# Shaping an antibody against a Psychroflexus acyl carrier protein

A serine at the start of a helix marks this site on an acyl carrier protein from Psychroflexus. An aspartate-rich loop precedes it, and nonpolar side chains follow along the helix. The binder is an antibody Fv. All structures and binding effects here are computed, and none has been tested experimentally.

Target: MKDKLIEEFKDILELEDETIEAESNFRDYDDWDSIAALSVMAYLDSEFNFSIKAEDFKQINTINQLVALMNKNA

Starting Fv: VH: QVQLQESGGDLVKPGGSLRLSCAASGFTDTPSKMNWVRQAPGKGLEWLSSIDTLIDRINYADSVKGRFTISRDNAKNSLYLQMNSLRAEDTAVYYCARRDLDIYDTEPKEYWGQGTLVTVSS VL: QSALTQPPSASGSPGQSVTISCTGTSSEMGSDRYLSWYQQHPGKAPKLMIYEVSKRPSGVPDRFSGSKSGNTASLTVSGLQAEDEADYFCSSRNSKKLQVFGGGTKLTVL

H: and L: mark the antibody's heavy and light chains, each numbered sequentially; unprefixed residues belong to the target. The serine is Ser34. Each design is built from and compared with the current lead, initially the starting Fv.

## Design 1: CDR-H3

In this binder, H:Leu101Val with H:Tyr104Gly is predicted to reduce binding. In the lead, H:Leu101 rests against Ser34 and Leu38, while H:Tyr104 only grazes Asp45 and Ser51. The variant has no reliable modeled placement. Valine may fall short of the helix, or glycine may loosen the loop.

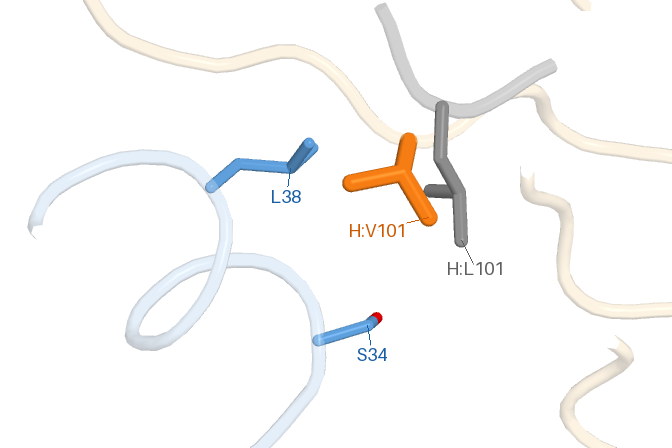
H:Leu101Val laid onto the earlier pose near Ser34 and Leu38, with the old side chain gray, the new one orange and target residues blue. Dashes in these pictures mark polar contacts in a single prediction; some don't hold up in repeat predictions, and the text doesn't count them.

## Design 2: CDR-H3

Predicted binding strength for the H:Leu101Ile and H:Ile103Asp variant is lower than for the current lead. H:Ile103 normally covers Leu38, Met41 and Ala42, a nonpolar patch where a carboxylate would be costly to bury. However, the variant's pose is uncertain, and the altered branching at H:101 could also contribute.

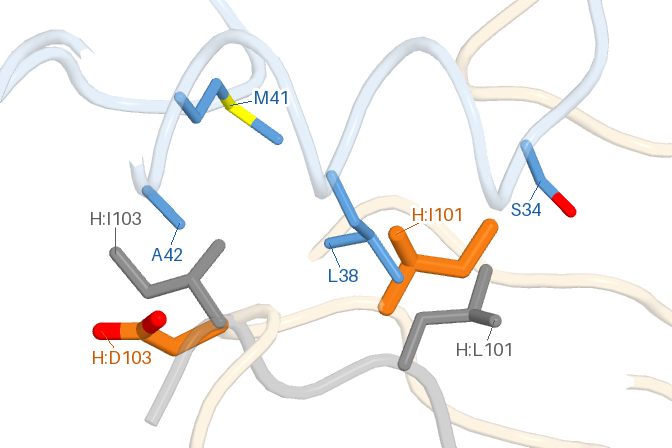
H:Leu101Ile and H:Ile103Asp with Ser34, Leu38, Met41 and Ala42.

## Design 3: CDR-H2

For the H:Ile55Ala and H:Arg57Leu variant, the modeled interface binds worse. The lead's H:Ile55 lies against Asp33 and Ser34, and H:Arg57 hydrogen-bonds to the Trp32 backbone. No dependable pose emerges, perhaps because alanine offers less surface and leucine's side chain cannot donate a hydrogen bond.

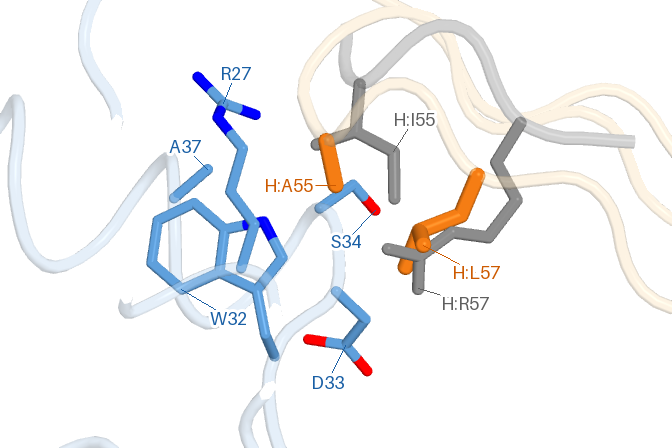
H:Ile55Ala and H:Arg57Leu near Trp32, Asp33 and Ser34.

## Design 4: CDR-H2 and CDR-H3

The computed verdict on H:Leu54Met with H:Tyr104Phe is reduced binding. H:Leu54 sits against Ser34, Ala37 and Leu38, which longer, more flexible methionine may fit less neatly. The peripheral H:Tyr104 also loses its hydroxyl, and with no trustworthy pose, the cause stays open.

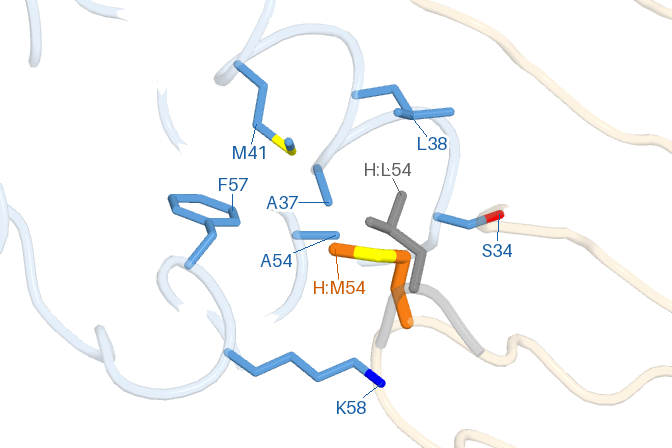
H:Leu54Met near Ser34, Ala37 and Leu38.

## Design 5: CDR-H2

Combining H:Asp56Thr and H:Arg57Lys is expected to weaken binding. The lead's H:Asp56 forms a salt bridge with Lys58, which neutral threonine cannot do. Lysine keeps the charge of H:Arg57 but may not reach the Trp32 backbone as well. The variant's position on the target is unresolved.

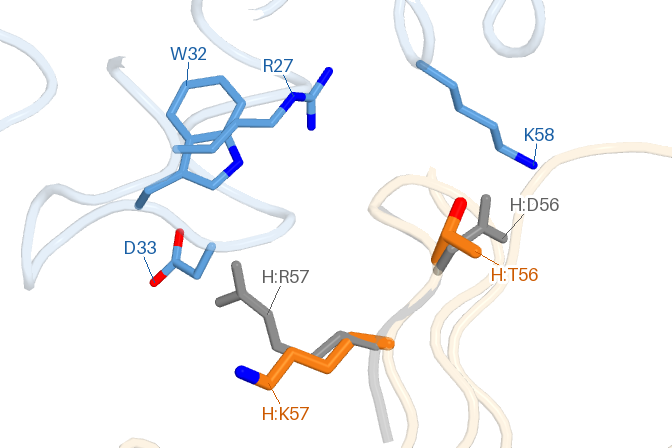
H:Asp56Thr and H:Arg57Lys near Trp32 and Lys58.

## Design 6: CDR-H3

Binding for the H:Asp102Ser variant is predicted to be stronger than for the current lead. Both residues merely brush Leu38, so contacts do not explain the gain. Removing a negative charge near an acidic target may help. This design becomes the lead.

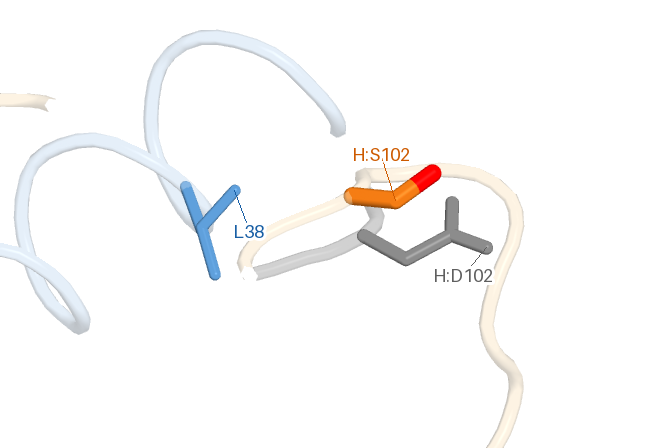
H:Asp102Ser beside Leu38.

## Design 7: CDR-H3 and CDR-L3

With H:Leu101Arg, H:Ile103Val and L:Lys97Arg, the modeled interface binds far worse. The mutations put charge where leucine meets Leu38, shorten the isoleucine lying along the helix, and alter a salt-bridge partner of Asp31. Any of these could matter, and the variant cannot be placed with confidence.

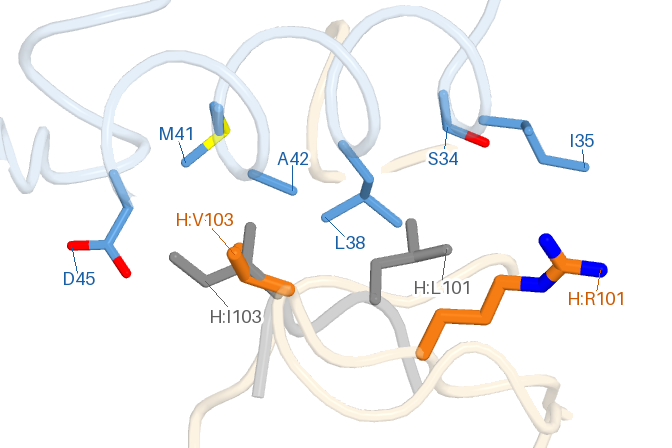
H:Ile103Val and H:Leu101Arg near Ser34, Leu38, Met41 and Ala42.

## Design 8: CDR-H2

The predicted verdict on H:Arg57Tyr is sharply reduced binding. No convincing pose is found, and this time a single mutation is responsible. Together with the leucine and lysine variants, this suggests that arginine's reach and guanidinium group particularly suit the Trp32 backbone.

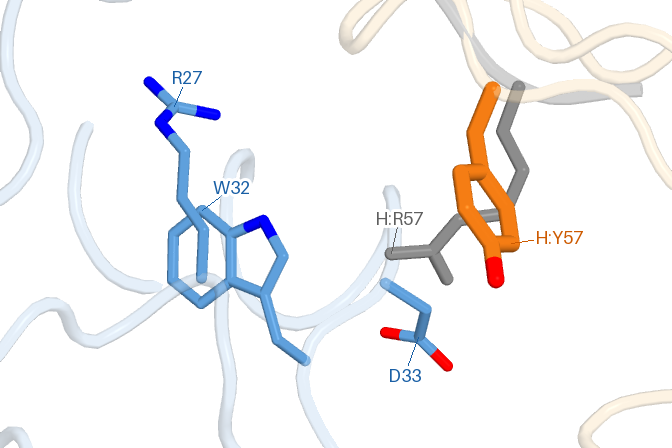
H:Arg57Tyr near Arg27, Trp32 and Asp33.

## Design 9: CDR-H2

In this binder, H:Leu54Phe is predicted to reduce binding greatly. Phenylalanine is nonpolar like leucine, yet the complex is left without a clear arrangement. The surface formed by Ser34, Ala37 and Leu38 probably selects for shape, and a rigid ring may crowd it.

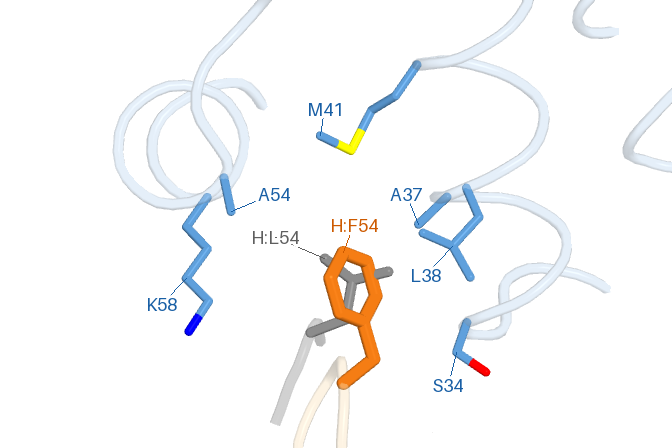
H:Leu54Phe near Ser34, Ala37 and Leu38.

## Design 10: CDR-H1 and CDR-L1

Computed binding strength for the H:Pro31Glu and L:Ser31Asn variant is much higher than for the current lead. Where proline only skims Ala54, glutamate lies against it and forms a salt bridge with Lys58. H:Asp56 loses its own contact with that lysine, so Lys58 exchanges acidic partners. Neither residue at L:31 makes steady contact with the target. Both mutations are carried forward.

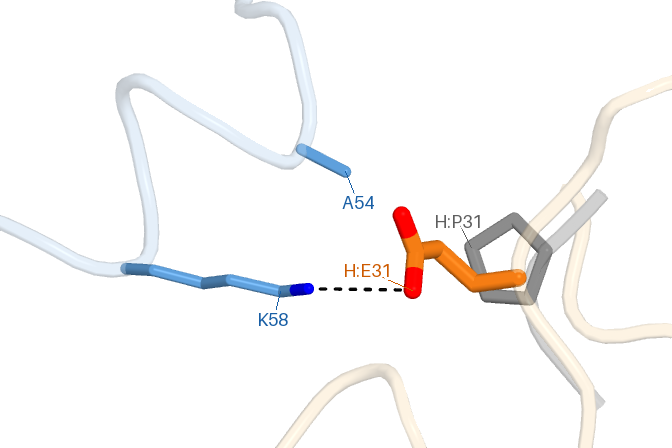
H:Pro31Glu with Ala54 and Lys58.

## Design 11: CDR-H2

For the H:Leu54Gln variant, the interface is expected to bind much worse. Glutamine is close to leucine in size but would bring a polar amide against Ala37 and Leu38. The modeling settles on no firm pose, and the result suggests that nonpolar character matters alongside shape.

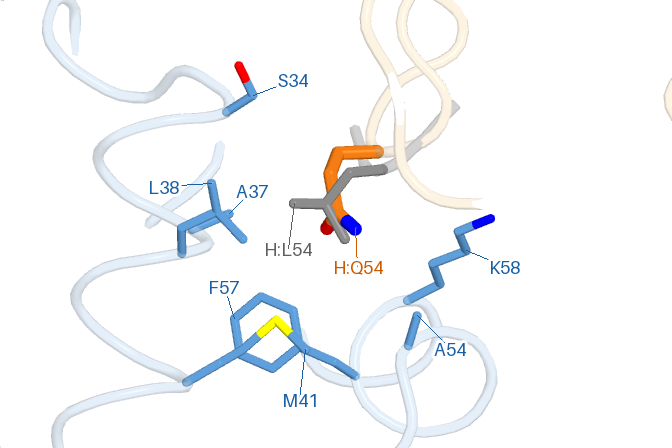
H:Leu54Gln laid onto the earlier pose near Ser34, Ala37 and Leu38.

## Design 12: CDR-L1

The computed verdict on L:Asn31Ser is essentially unchanged binding. Neither side chain engages the target consistently. Because this reverses one mutation from design 10, it points to H:Pro31Glu as the source of that gain. The lead keeps its asparagine.

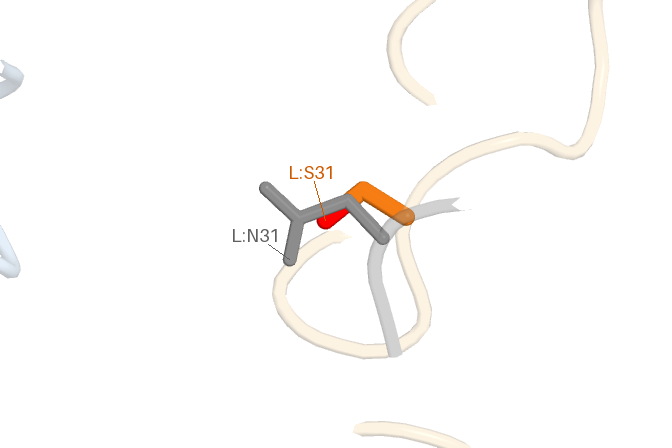
L:Asn31Ser, with no target residue close enough to draw.

## Design 13: CDR-L1

Together, L:Gly30Lys, L:Arg33Val and L:Tyr34Val are predicted to boost binding. L:Val33 keeps the arginine's packing against Ile35. L:Val34 gives up the tyrosine's hydrogen bond to Asp33 and only brushes Ile35, while L:Lys30 finds no lasting contact.

Nearby, L:Lys97 gains a salt bridge with Asp33 and shifts its backbone hydrogen bond from Asp30 to Asp31. Smaller neighbors may let it settle against the acidic loop, though no single mutation can be credited. All three join the lead.

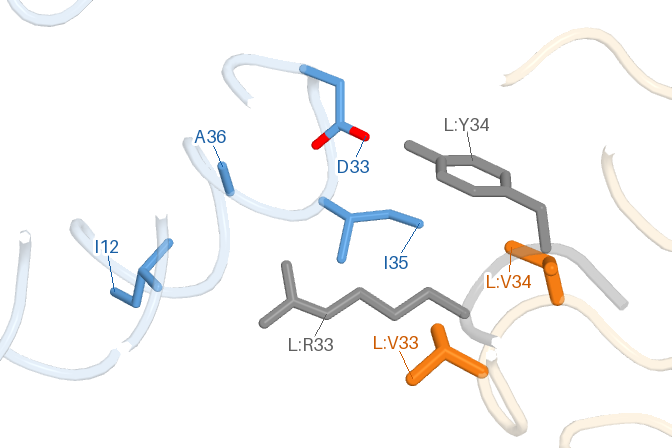
L:Arg33Val and L:Tyr34Val near Asp33 and Ile35.

## Design 14: CDR-H2 and CDR-H3

Modeled binding for the H:Asp52Tyr, H:Arg57Leu and H:Leu101Met variant is far weaker than for the current lead. In the lead, H:Asp52 hydrogen-bonds to Ser34, H:Arg57 holds the Trp32 backbone, and H:Leu101 meets Ser34 and Leu38. The variant lacks a credible pose. Replacing arginine could suffice, given design 8, so little can be inferred about the other two mutations.

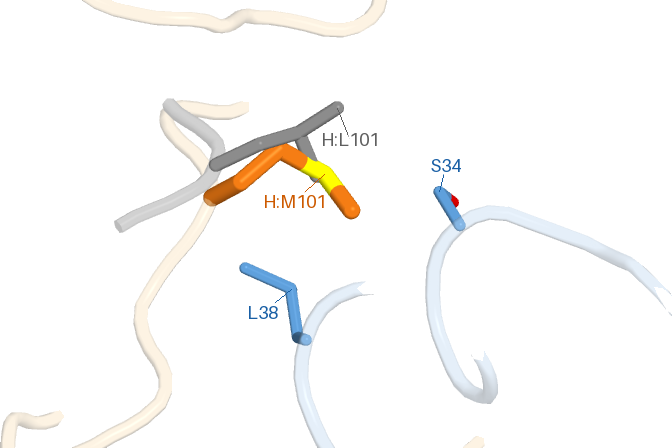
H:Leu101Met laid onto the earlier pose near Ser34 and Leu38.

## Design 15: CDR-L3

With L:Lys97Ser, the interface is predicted to bind worse. Serine loses the salt bridges to Asp31 and Asp33, and hydrogen-bonds to the backbone of Asp30 instead of Asp31. New contacts appear elsewhere: H:Leu54 with Met41, H:Arg57 with the Arg27 backbone, and L:Lys30 with Glu14. They apparently do not make up for the lost charge pairing.

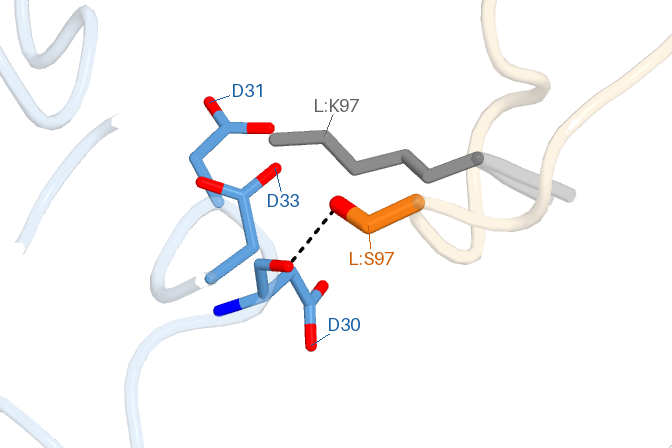
L:Lys97Ser with Asp30, Asp31 and Asp33.

## Design 16: CDR-H2

The modeled verdict on H:Ile55His is a large loss of binding. The lead's isoleucine nestles against Trp32, Asp33 and Ser34, whereas the variant's placement is doubtful. Neither a polar ring nor the small alanine of design 3 seems to replace that branched, nonpolar bulk.

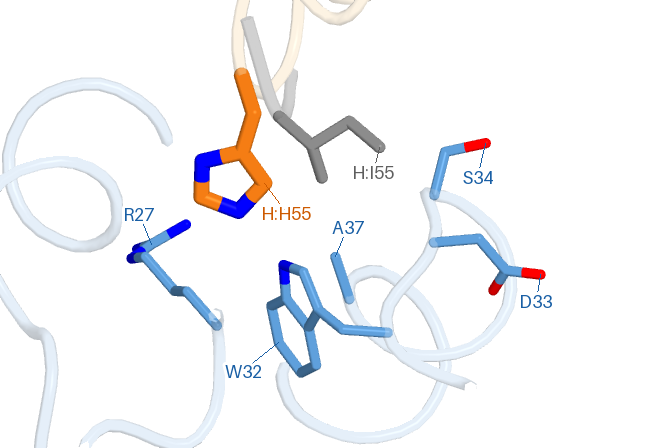
H:Ile55His laid onto the earlier pose near Trp32, Asp33 and Ser34.

## Design 17: CDR-H2 and CDR-H3

In this binder, H:Leu54Tyr, H:Leu101Glu and H:Ser102Asn together are expected to weaken binding severely. Both leucines press against Leu38 in the lead, while the serine hardly reaches it. A bulky ring and a negative charge could each disturb this packing, but no reliable pose is available to show how.

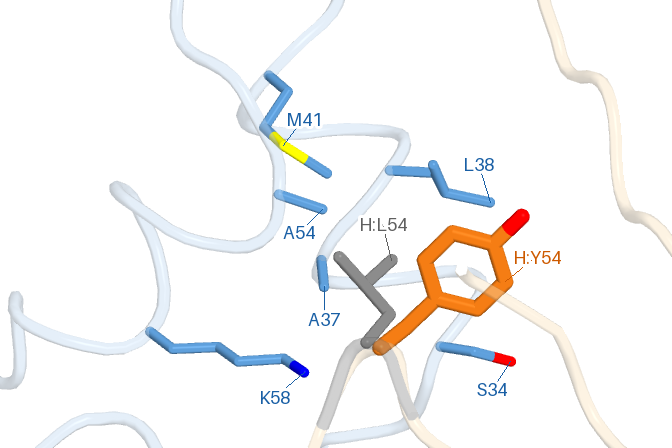
H:Leu54Tyr near Ala37, Leu38 and Met41.

## Design 18: CDR-H2

Predicted binding strength for H:Leu54Tyr alone is far lower than for the current lead. The pose is again indeterminate, and this mutation is enough to account for a large loss in design 17. As with phenylalanine, the ring probably cannot fit where leucine meets Ala37 and Leu38.

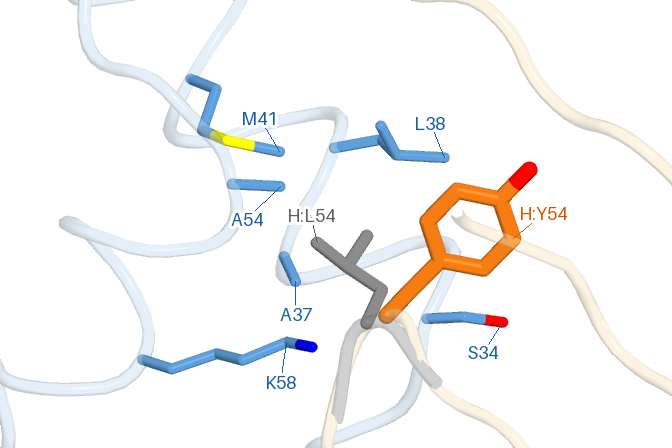
H:Leu54Tyr alone near Ser34, Ala37 and Leu38.

## What this target wants

Design 13 is the best overall, with a confidently modeled interface and far stronger predicted binding than the start. It carries H:Pro31Glu, H:Asp102Ser, L:Gly30Lys, L:Ser31Asn, L:Arg33Val and L:Tyr34Val.

Final Fv: VH: QVQLQESGGDLVKPGGSLRLSCAASGFTDTESKMNWVRQAPGKGLEWLSSIDTLIDRINYADSVKGRFTISRDNAKNSLYLQMNSLRAEDTAVYYCARRDLSIYDTEPKEYWGQGTLVTVSS VL: QSALTQPPSASGSPGQSVTISCTGTSSEMKNDVVLSWYQQHPGKAPKLMIYEVSKRPSGVPDRFSGSKSGNTASLTVSGLQAEDEADYFCSSRNSKKLQVFGGGTKLTVL

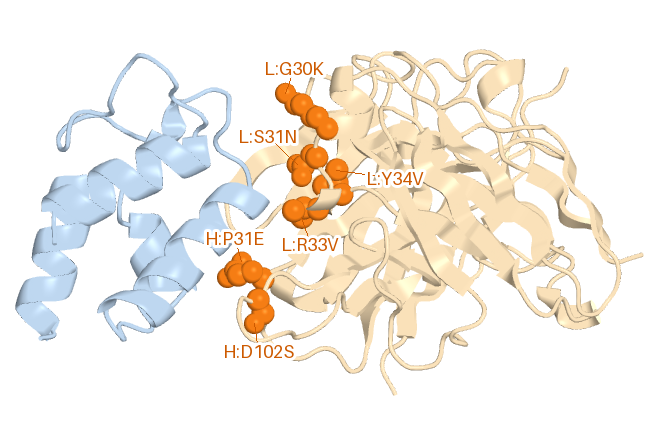
The final complex, with the target pale blue, the binder pale orange and side chains that differ from the start as orange spheres.

The predictions favor branched, nonpolar side chains over the helix and its start: H:Leu54 on Ala37 and Leu38, H:Ile55 on Trp32 through Ser34, H:Leu101 on Ser34 and Leu38, and H:Ile103 along Leu38, Met41, Ala42 and Asp45. The evidence is firmest for H:54 and H:55, since H:101 and H:103 change only in combinations. L:Val33 suffices against Ile35.

Around this core, they favor matched polar partners. H:Arg57 bonds to the Trp32 backbone, L:Lys97 pairs with Asp31 and Asp33, and H:Glu31 pairs with Lys58. The modeled interface also retains H:Asp52 bonded to Ser34, a backbone hydrogen bond between H:Thr53 and Lys58, and L:Arg93 paired with Asp33.

The predictions argue against aromatic or polar residues at H:54, histidine at H:55, replacing H:Arg57, removing the positive charge at L:97, and keeping aspartate rather than serine at H:102.